# A nanobody against a bacterial Fic family protein

Our target is a bacterial Fic family protein, or possibly one domain of it: MTFPVSEQVTEQVKKLVKVLDKEMDRQEIQNKLGLSHRENFRSNYLKPALNVGFVEMTIPDKPNSSLQKYRLTILGKQLKGKL

Our starting binder is this nanobody: EVQLVESGGGLVQPGGSLRLSCAASGFTFSIYSMAWFRQAPGKEREFVAESEPGRSIDYGASVVGRFTMSRDDSKNTVYLQMNSLRAEDTAVYYCAAEHEESQGPDWDYWGQGTLVTVSS

Structure prediction before any mutation:
Amino acid sequence: MTFPVSEQVTEQVKKLVKVLDKEMDRQEIQNKLGLSHRENFRSNYLKPALNVGFVEMTIPDKPNSSLQKYRLTILGKQLKGKL
Amino acid sequence: EVQLVESGGGLVQPGGSLRLSCAASGFTFSIYSMAWFRQAPGKEREFVAESEPGRSIDYGASVVGRFTMSRDDSKNTVYLQMNSLRAEDTAVYYCAAEHEESQGPDWDYWGQGTLVTVSS
């Protein structure tokens, strides 16, 4: 098993962490970021934030649920405090 | 059973054109977003275009102005018209589908892909 290589925190991930408060669904996050296109958001903001462990799903067992929401992890809250 | 079947790939010279099709079955087409992705050898899968129900089509920066996606709900089919093709457009092109109400990070269904080779 390969451990993750150190990744730079992108400006997109920082913007996501700044706007994420409590629990928000995908559309709410996109609206706060001013992003109209779902795949741009998911590829450049959401998935990178999930991969580095700053954001987590509230229903991880059903990833595509219409009830899915996202929240900051402990690491994500620490990053947000530094921004 | 959900199926996404791409077709229309082939060999084309730089500057040429191709039209890809993706026939969908097994779900209510009109409430699904449809997308095209591509993957070149040794690279990660790249977003090409997306058609969400009731919204304008979104394009990847590398193809905007050259590719046109269209959607025909009566035939459960999406198309990708590729013009002004370049060598860097060489890739396997994939069709993907996702329910419009999904809040998840990934697409629900993927096709098998169709190969496009742009070479002189």
């Amino acid at each position: 098993m390969t451990f993750p290589v150190s990744e730079q925190v992108t400006e997109q991930v920082k913007k996501l962490v700044k706007v994420l408060d409590k629990e928000m669904d995908r559309q709410e996050i996109q609206n706060k970021l001013g992003l109209s296109h779902r795949e741009n958001f998911r590829s450049n903001y959401l998935k990178p934030a999930l991969n580095v462990g700053f954001v987590e799903m509230t229903i991880p067992d059903k990833p595509n649920s219409s009830l899915q929401k996202y929240r900051l992890t402990i690491l994500g809250k620490q990053l947000k405090g530094k921004l | 059973e959900v199926q996404l079947v791409e077709s229309g790939g082939g060999l084309v010279q730089p500057g040429g054109s191709l039209r890809l099709s993706c026939a969908a079955s097994g779900f209510t087409f009109s409430i699904y977003s449809m997308a095209w992705f591509r993957q070149a050898p040794g690279k990660e899968r790249e977003f090409v275009a997306e058609s969400e129900p009731g919204r304008s089509i979104d394009y990847g920066a590398s193809v905007v102005g050259r590719f046109t996606m269209s959607r025909d709900d009566s035939k459960n089919t999406v198309y990708l018209q590729m013009n002004s093709l370049r060598a860097e457009d060489t890739a396997v092109y994939y069709c993907a589908a996702e329910h419009e109400e999904s809040q998840g990070p990934d697409w629900d269904y993927w096709g098998q892909g169709t190969l496009v080779t742009v070479s002189s």

Residues are numbered sequentially along each chain, without an antibody numbering scheme. Every structure and outcome here is computed from models of the complex, and none is measured.

Let's look at the site. The target's helices present positively charged R38, R42 and K47, along with acidic E39. Its L50, M57 and P63 form a greasy patch, beside a polar loop running from N64 to Q68. The nanobody meets the charges with acidic residues, rests framework F37 and F47 on E39, and lays CDR3 across the patch and loop. Each trial mutates the running best.

## The CDR3 tip and the approach to the target's R38

We begin with S30V/G104S. The binder's S30, in CDR1, makes no lasting contact, while G104, in CDR3, hydrogen-bonds through its backbone to the target's R42. The variant is predicted to associate less readily than the running best. V30 stays clear and S104 adds a hydrogen bond to the target's N64, but the binder's S102 loses its own bond there and P105 leaves P63. The serine may disturb the loop, though we cannot separate the mutations.

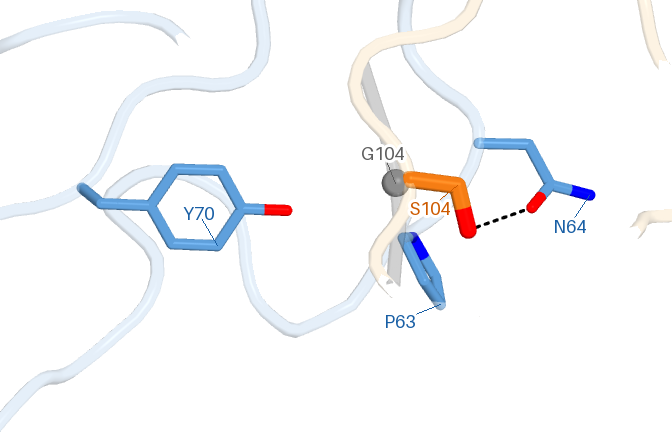
G104S near the target's P63, N64 and Y70, with the old side chain gray, the new one orange and target residues blue. Each close-up shows one of several predicted models, with close polar atoms joined by dashes; a bond that most other predictions lack is treated as absent in the text.

Next, G104L/D106E replaces that glycine and lengthens the CDR3 aspartate that forms a salt bridge with the target's K47. The predicted interface is far worse. The model cannot place this binder reliably, so we have no contacts to read. Leucine may not fit where glycine sits, but the glutamate could contribute too.

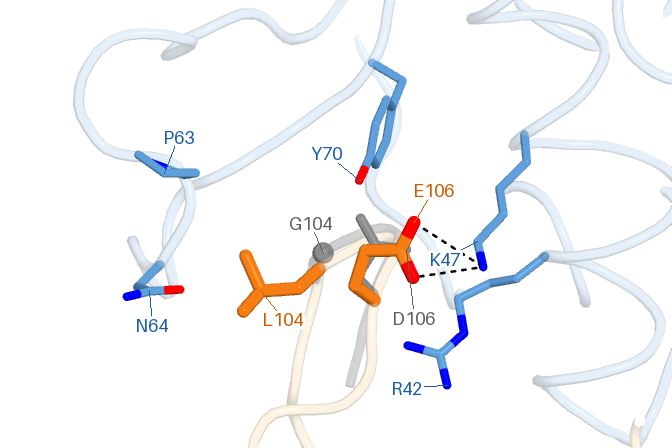
G104L/D106E with the target's R42, K47, P63, N64 and Y70.

Now take S33N, in CDR1, where the serine hydrogen-bonds to the target's R38. It appears to boost predicted binding, and we carry it forward. Yet the asparagine only grazes R38, so the contacts don't explain the gain.

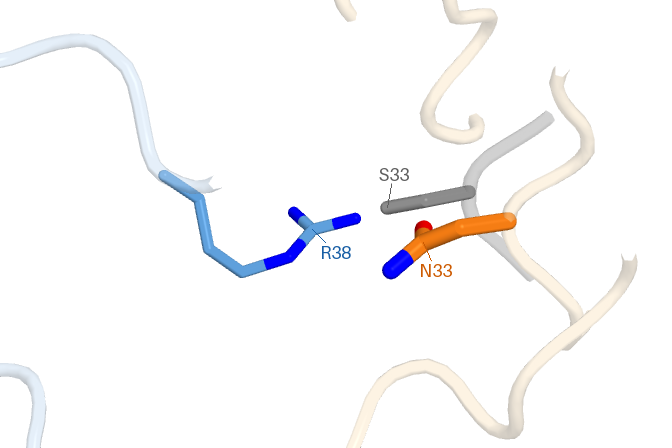
S33N beside the target's R38.

In D58G/P105Y, we replace a CDR2 aspartate resting on the target's H37 and the CDR3 proline covering its L50, M57 and P63. The prediction: a far worse binder. The tyrosine touches more of the target, adding L46 and K47, but G58 nearly lets go of H37, and the binder's E50 and E52 lose their salt bridges to R38. Wider contact in one place may cost charge pairing in another.

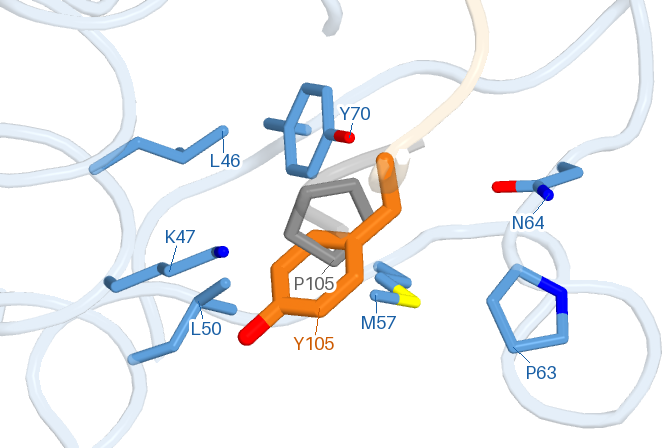
P105Y among the target's L46, K47, L50, M57, P63, N64 and Y70.

S102R/G104I returns to the glycine at the target's R42 and also changes the CDR3 serine bonded to the backbone of its N64. We expect this variant to associate far less readily. Again, no dependable binding arrangement emerges. Every replacement of G104 has fared badly, suggesting a need for glycine's smallness or flexibility, although each comes with a second mutation.

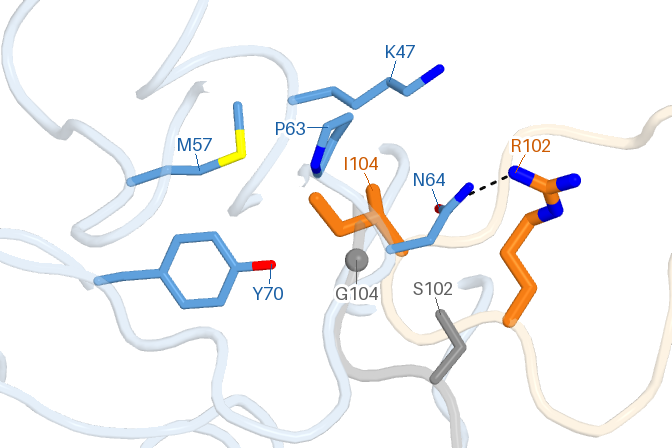
S102R/G104I with the target's K47, M57, P63, N64 and Y70.

## The base of CDR3 and its neighbours

E98D shortens the binder's glutamate that bridges the target's R38 and R42. The modelled interface is likely better, so D98 joins N33 in the running best. Both salt bridges survive, and the binder's D58 gains a hydrogen bond to H37, though P105 slips off P63. A shorter side chain may hold the same charge in place with less flexibility to give up.

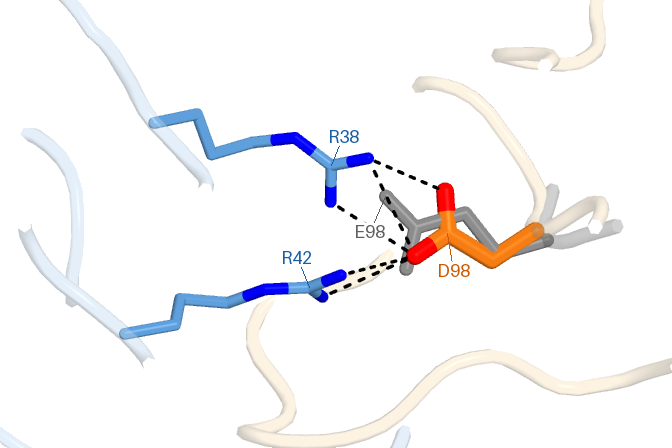
E98D with the target's R38 and R42.

Next door, H99D changes a binder histidine that has no regular contact with the target. It appears to compromise predicted binding. The aspartate makes no such contact either, and the binder's W107 gains one with the target's R42, so the contacts offer no explanation. Perhaps histidine helps shape CDR3.

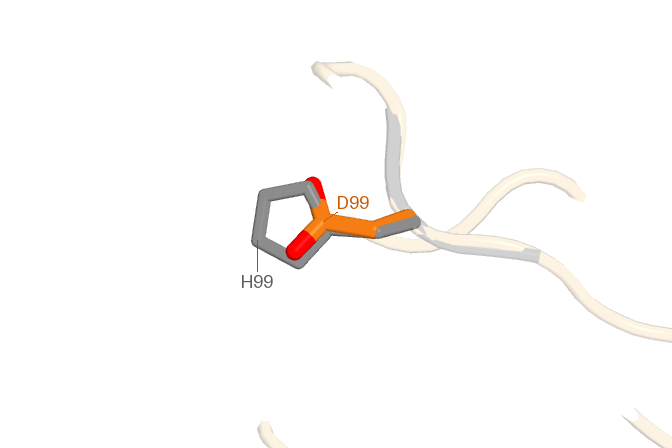
H99D, with no target residue near enough to draw.

H99D/E101D repeats that mutation and shortens a CDR3 glutamate that brushes the target's S66. The prediction: a worse binder. D101 still only brushes S66, while the binder's W107 gains contact with R38 and R42 and its S102 loses the bond to N64. H99D alone could account for the decline.

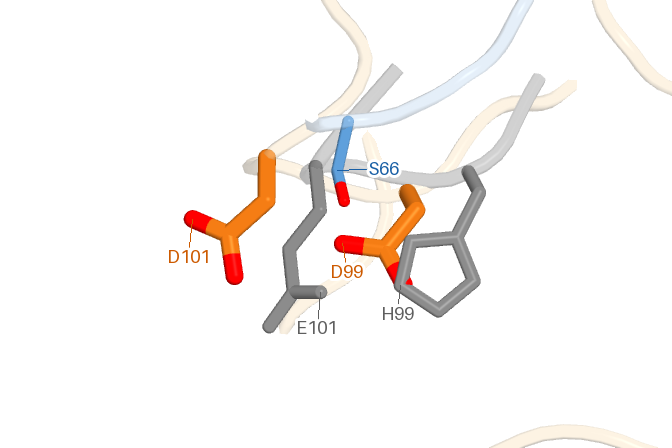
H99D/E101D with the target's S66.

Consider N33A/P53I. In the running best, N33 now lies against the target's R38, while P53, in CDR2, stays off the target. The variant is predicted to associate about as readily as the running best, which we keep. A33 also lies against R38, and I53 finds no partner. The binder's E50 trades its R38 salt bridge for backbone hydrogen bonds. Position 33 may not need a polar side chain.

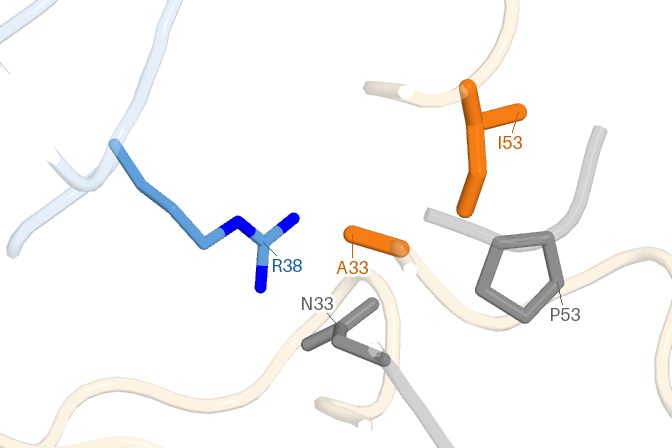
N33A/P53I with the target's R38.

## Along the target's polar loop

S102W puts a large ring in place of the binder's serine bonded to the backbone of the target's N64. The predicted interface is likely worse. Tryptophan leans on N64 but loses the hydrogen bond, suggesting that a small polar group suits this spot better.

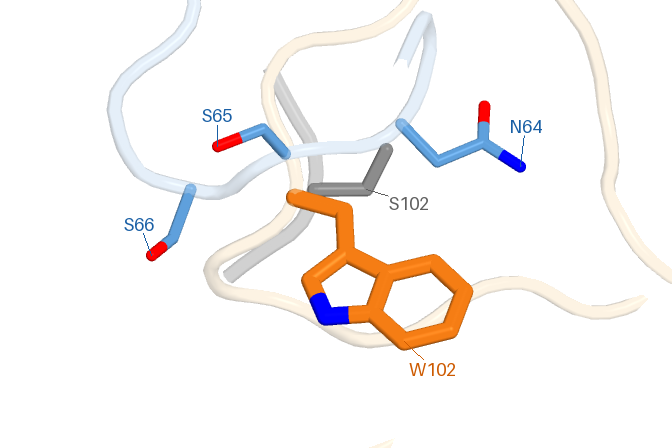
S102W beside the target's N64, S65 and S66.

Q103R changes a well-connected residue. The binder's glutamine nestles against the target's D25, S66 and Q68 and hydrogen-bonds to the backbone of R26, while its own backbone bonds to S65 and Y70. The mutation appears to weaken predicted binding. Arginine keeps only the S66 and Y70 contacts and brings positive charge close to R26. Repulsion and the broken network probably both matter.

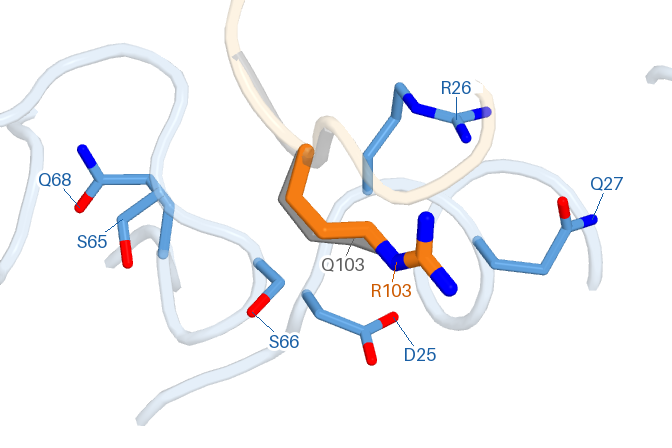
Q103R among the target's D25, R26, Q27, S65, S66 and Q68.

Now we try E101D alone, at the binder's glancing contact with the target's S66. The prediction: essentially no change in binding. The contact stays slight, although the binder's Q103 gains a bond to the backbone of Q27. This supports H99D as the liability in the earlier pair.

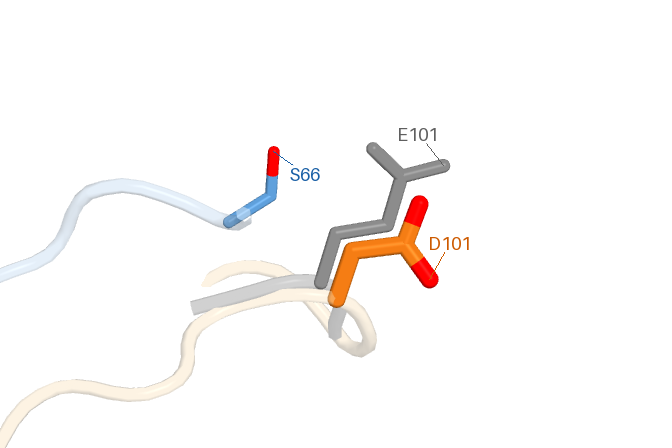
E101D beside the target's S66.

## Charges on the binder's CDR3

D98N removes the charge from the binder's aspartate bridging the target's R38 and R42, while roughly keeping its shape. The variant is expected to associate far less readily. Both bridges vanish, the asparagine scarcely reaches R38, and the binder's E50 loses its bridge to R38 too. With glutamate and aspartate both outperforming the amide, negative charge looks central here.

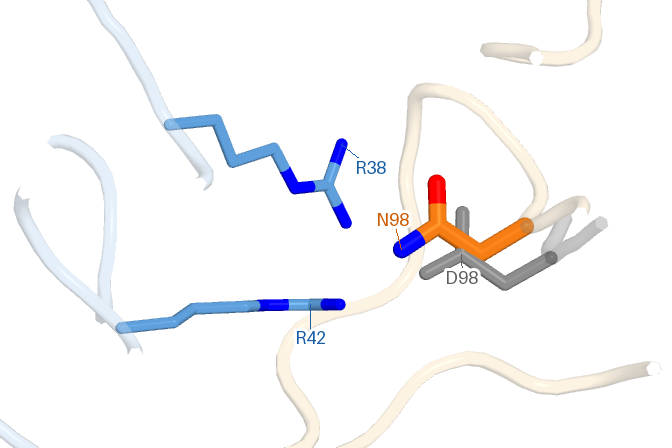
D98N with the target's R38 and R42.

D106N makes the same substitution at the binder's salt bridge to the target's K47. The modelled interface is likely about equal to that of the running best. Asparagine hydrogen-bonds to K47 instead, so this charge seems dispensable.

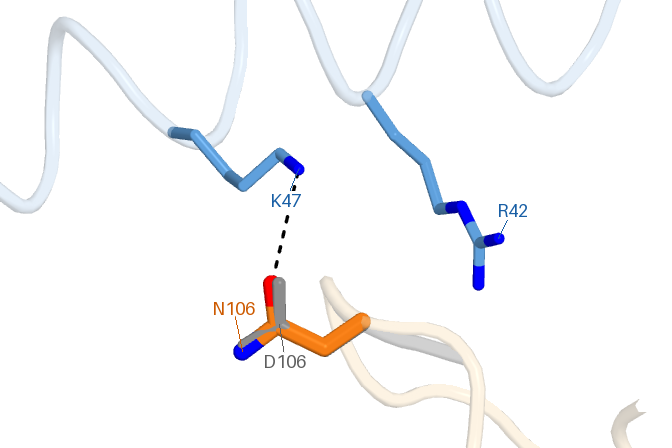
D106N with the target's R42 and K47.

D106S puts a smaller residue at that same bridge to the target's K47. It appears neutral for predicted binding. Serine lets go of K47 and bonds through its backbone to N64, while the binder's P105 swaps contact with M57 for P63. Even the hydrogen bond to the lysine seems optional.

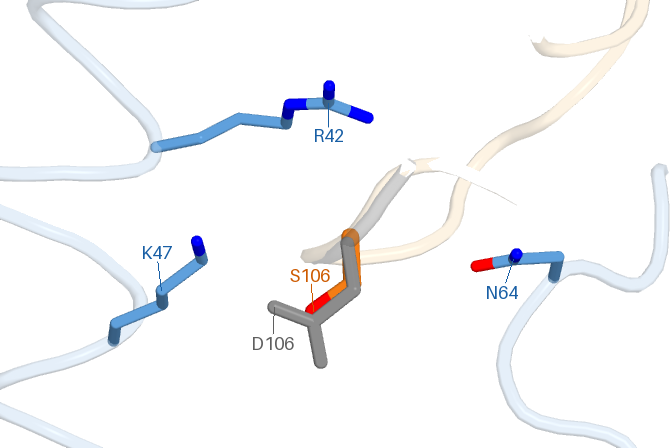
D106S with the target's R42, K47 and N64.

E101Q neutralizes the binder's glutamate at the edge of the target's S66. The prediction: little or no change in binding. Glutamine touches S66 just as lightly, consistent with a peripheral position whose charge matters little.

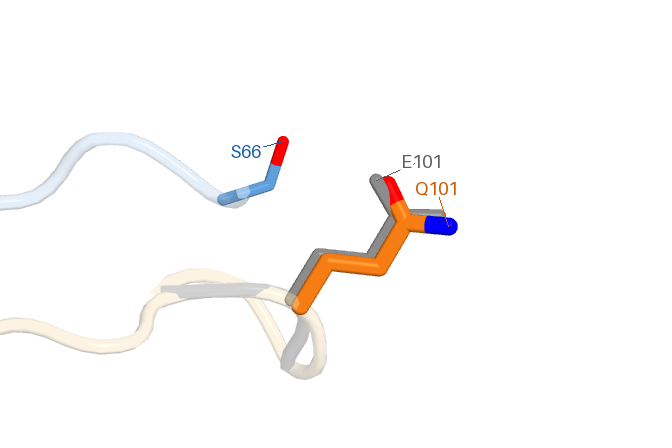
E101Q beside the target's S66.

P53I/D106Y pairs the mutation of the binder's noncontacting CDR2 proline with an aromatic ring in place of the bridge to the target's K47. The variant is predicted to associate more readily and becomes the running best. I53 remains off the target. Y106 lies against K47 and P63 and bonds through its backbone to N64, and the binder's Q103 gains the bond to Q27. The serine variant has both bonds too, so the ring's nonpolar contact is a plausible advantage, but neither mutation is tested alone.

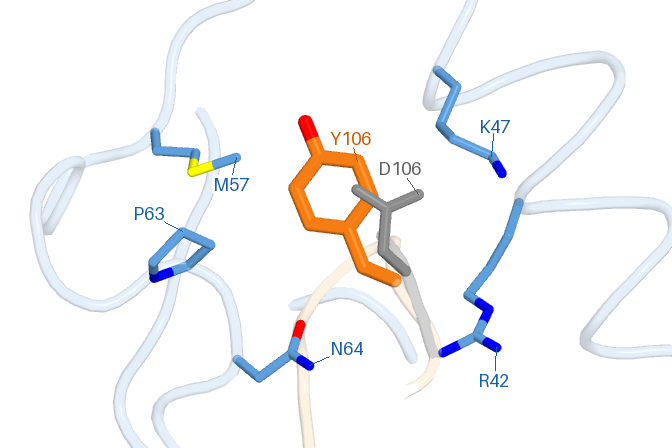
D106Y among the target's R42, K47, M57, P63 and N64.

## What this target wants

The best design overall carries S33N/P53I/E98D/D106Y. It is predicted to bind far better than the start, with a confidently modelled interface.

Its sequence is: EVQLVESGGGLVQPGGSLRLSCAASGFTFSIYNMAWFRQAPGKEREFVAESEIGRSIDYGASVVGRFTMSRDDSKNTVYLQMNSLRAEDTAVYYCAADHEESQGPYWDYWGQGTLVTVSS

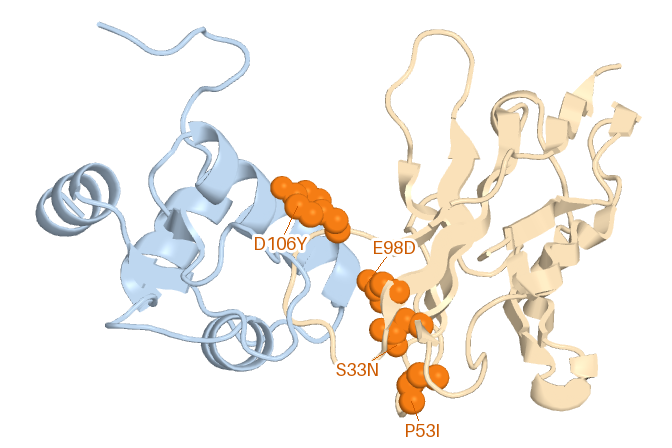
The whole final complex, with the target pale blue, the binder pale orange and side chains that differ from the start as orange spheres.

The predictions favor an acid at binder position 98, preferably aspartate, between the target's R38 and R42, with the binder's E50 also pairing with R38. Asparagine beats serine at binder position 33, and alanine seems tolerated. The binder's F37, F47 and W107 cover the target's E39, and its D58 holds H37.

At the CDR3 tip, they favor small, polar S102 and neutral Q103 for hydrogen bonding to the target's backbone. They also favor keeping G104 and the compact P105 on the greasy patch, though those changes are only tested in pairs. Binder position 106 needs no charge, and tyrosine, alongside I53, does best. Position 101 accepts glutamate, aspartate or glutamine.

The changes to avoid in the binder, by these predictions, are neutralizing position 98, putting aspartate at 99, placing positive charge at 103 beside the target's R26, and adding bulk at 102 or, probably, 104.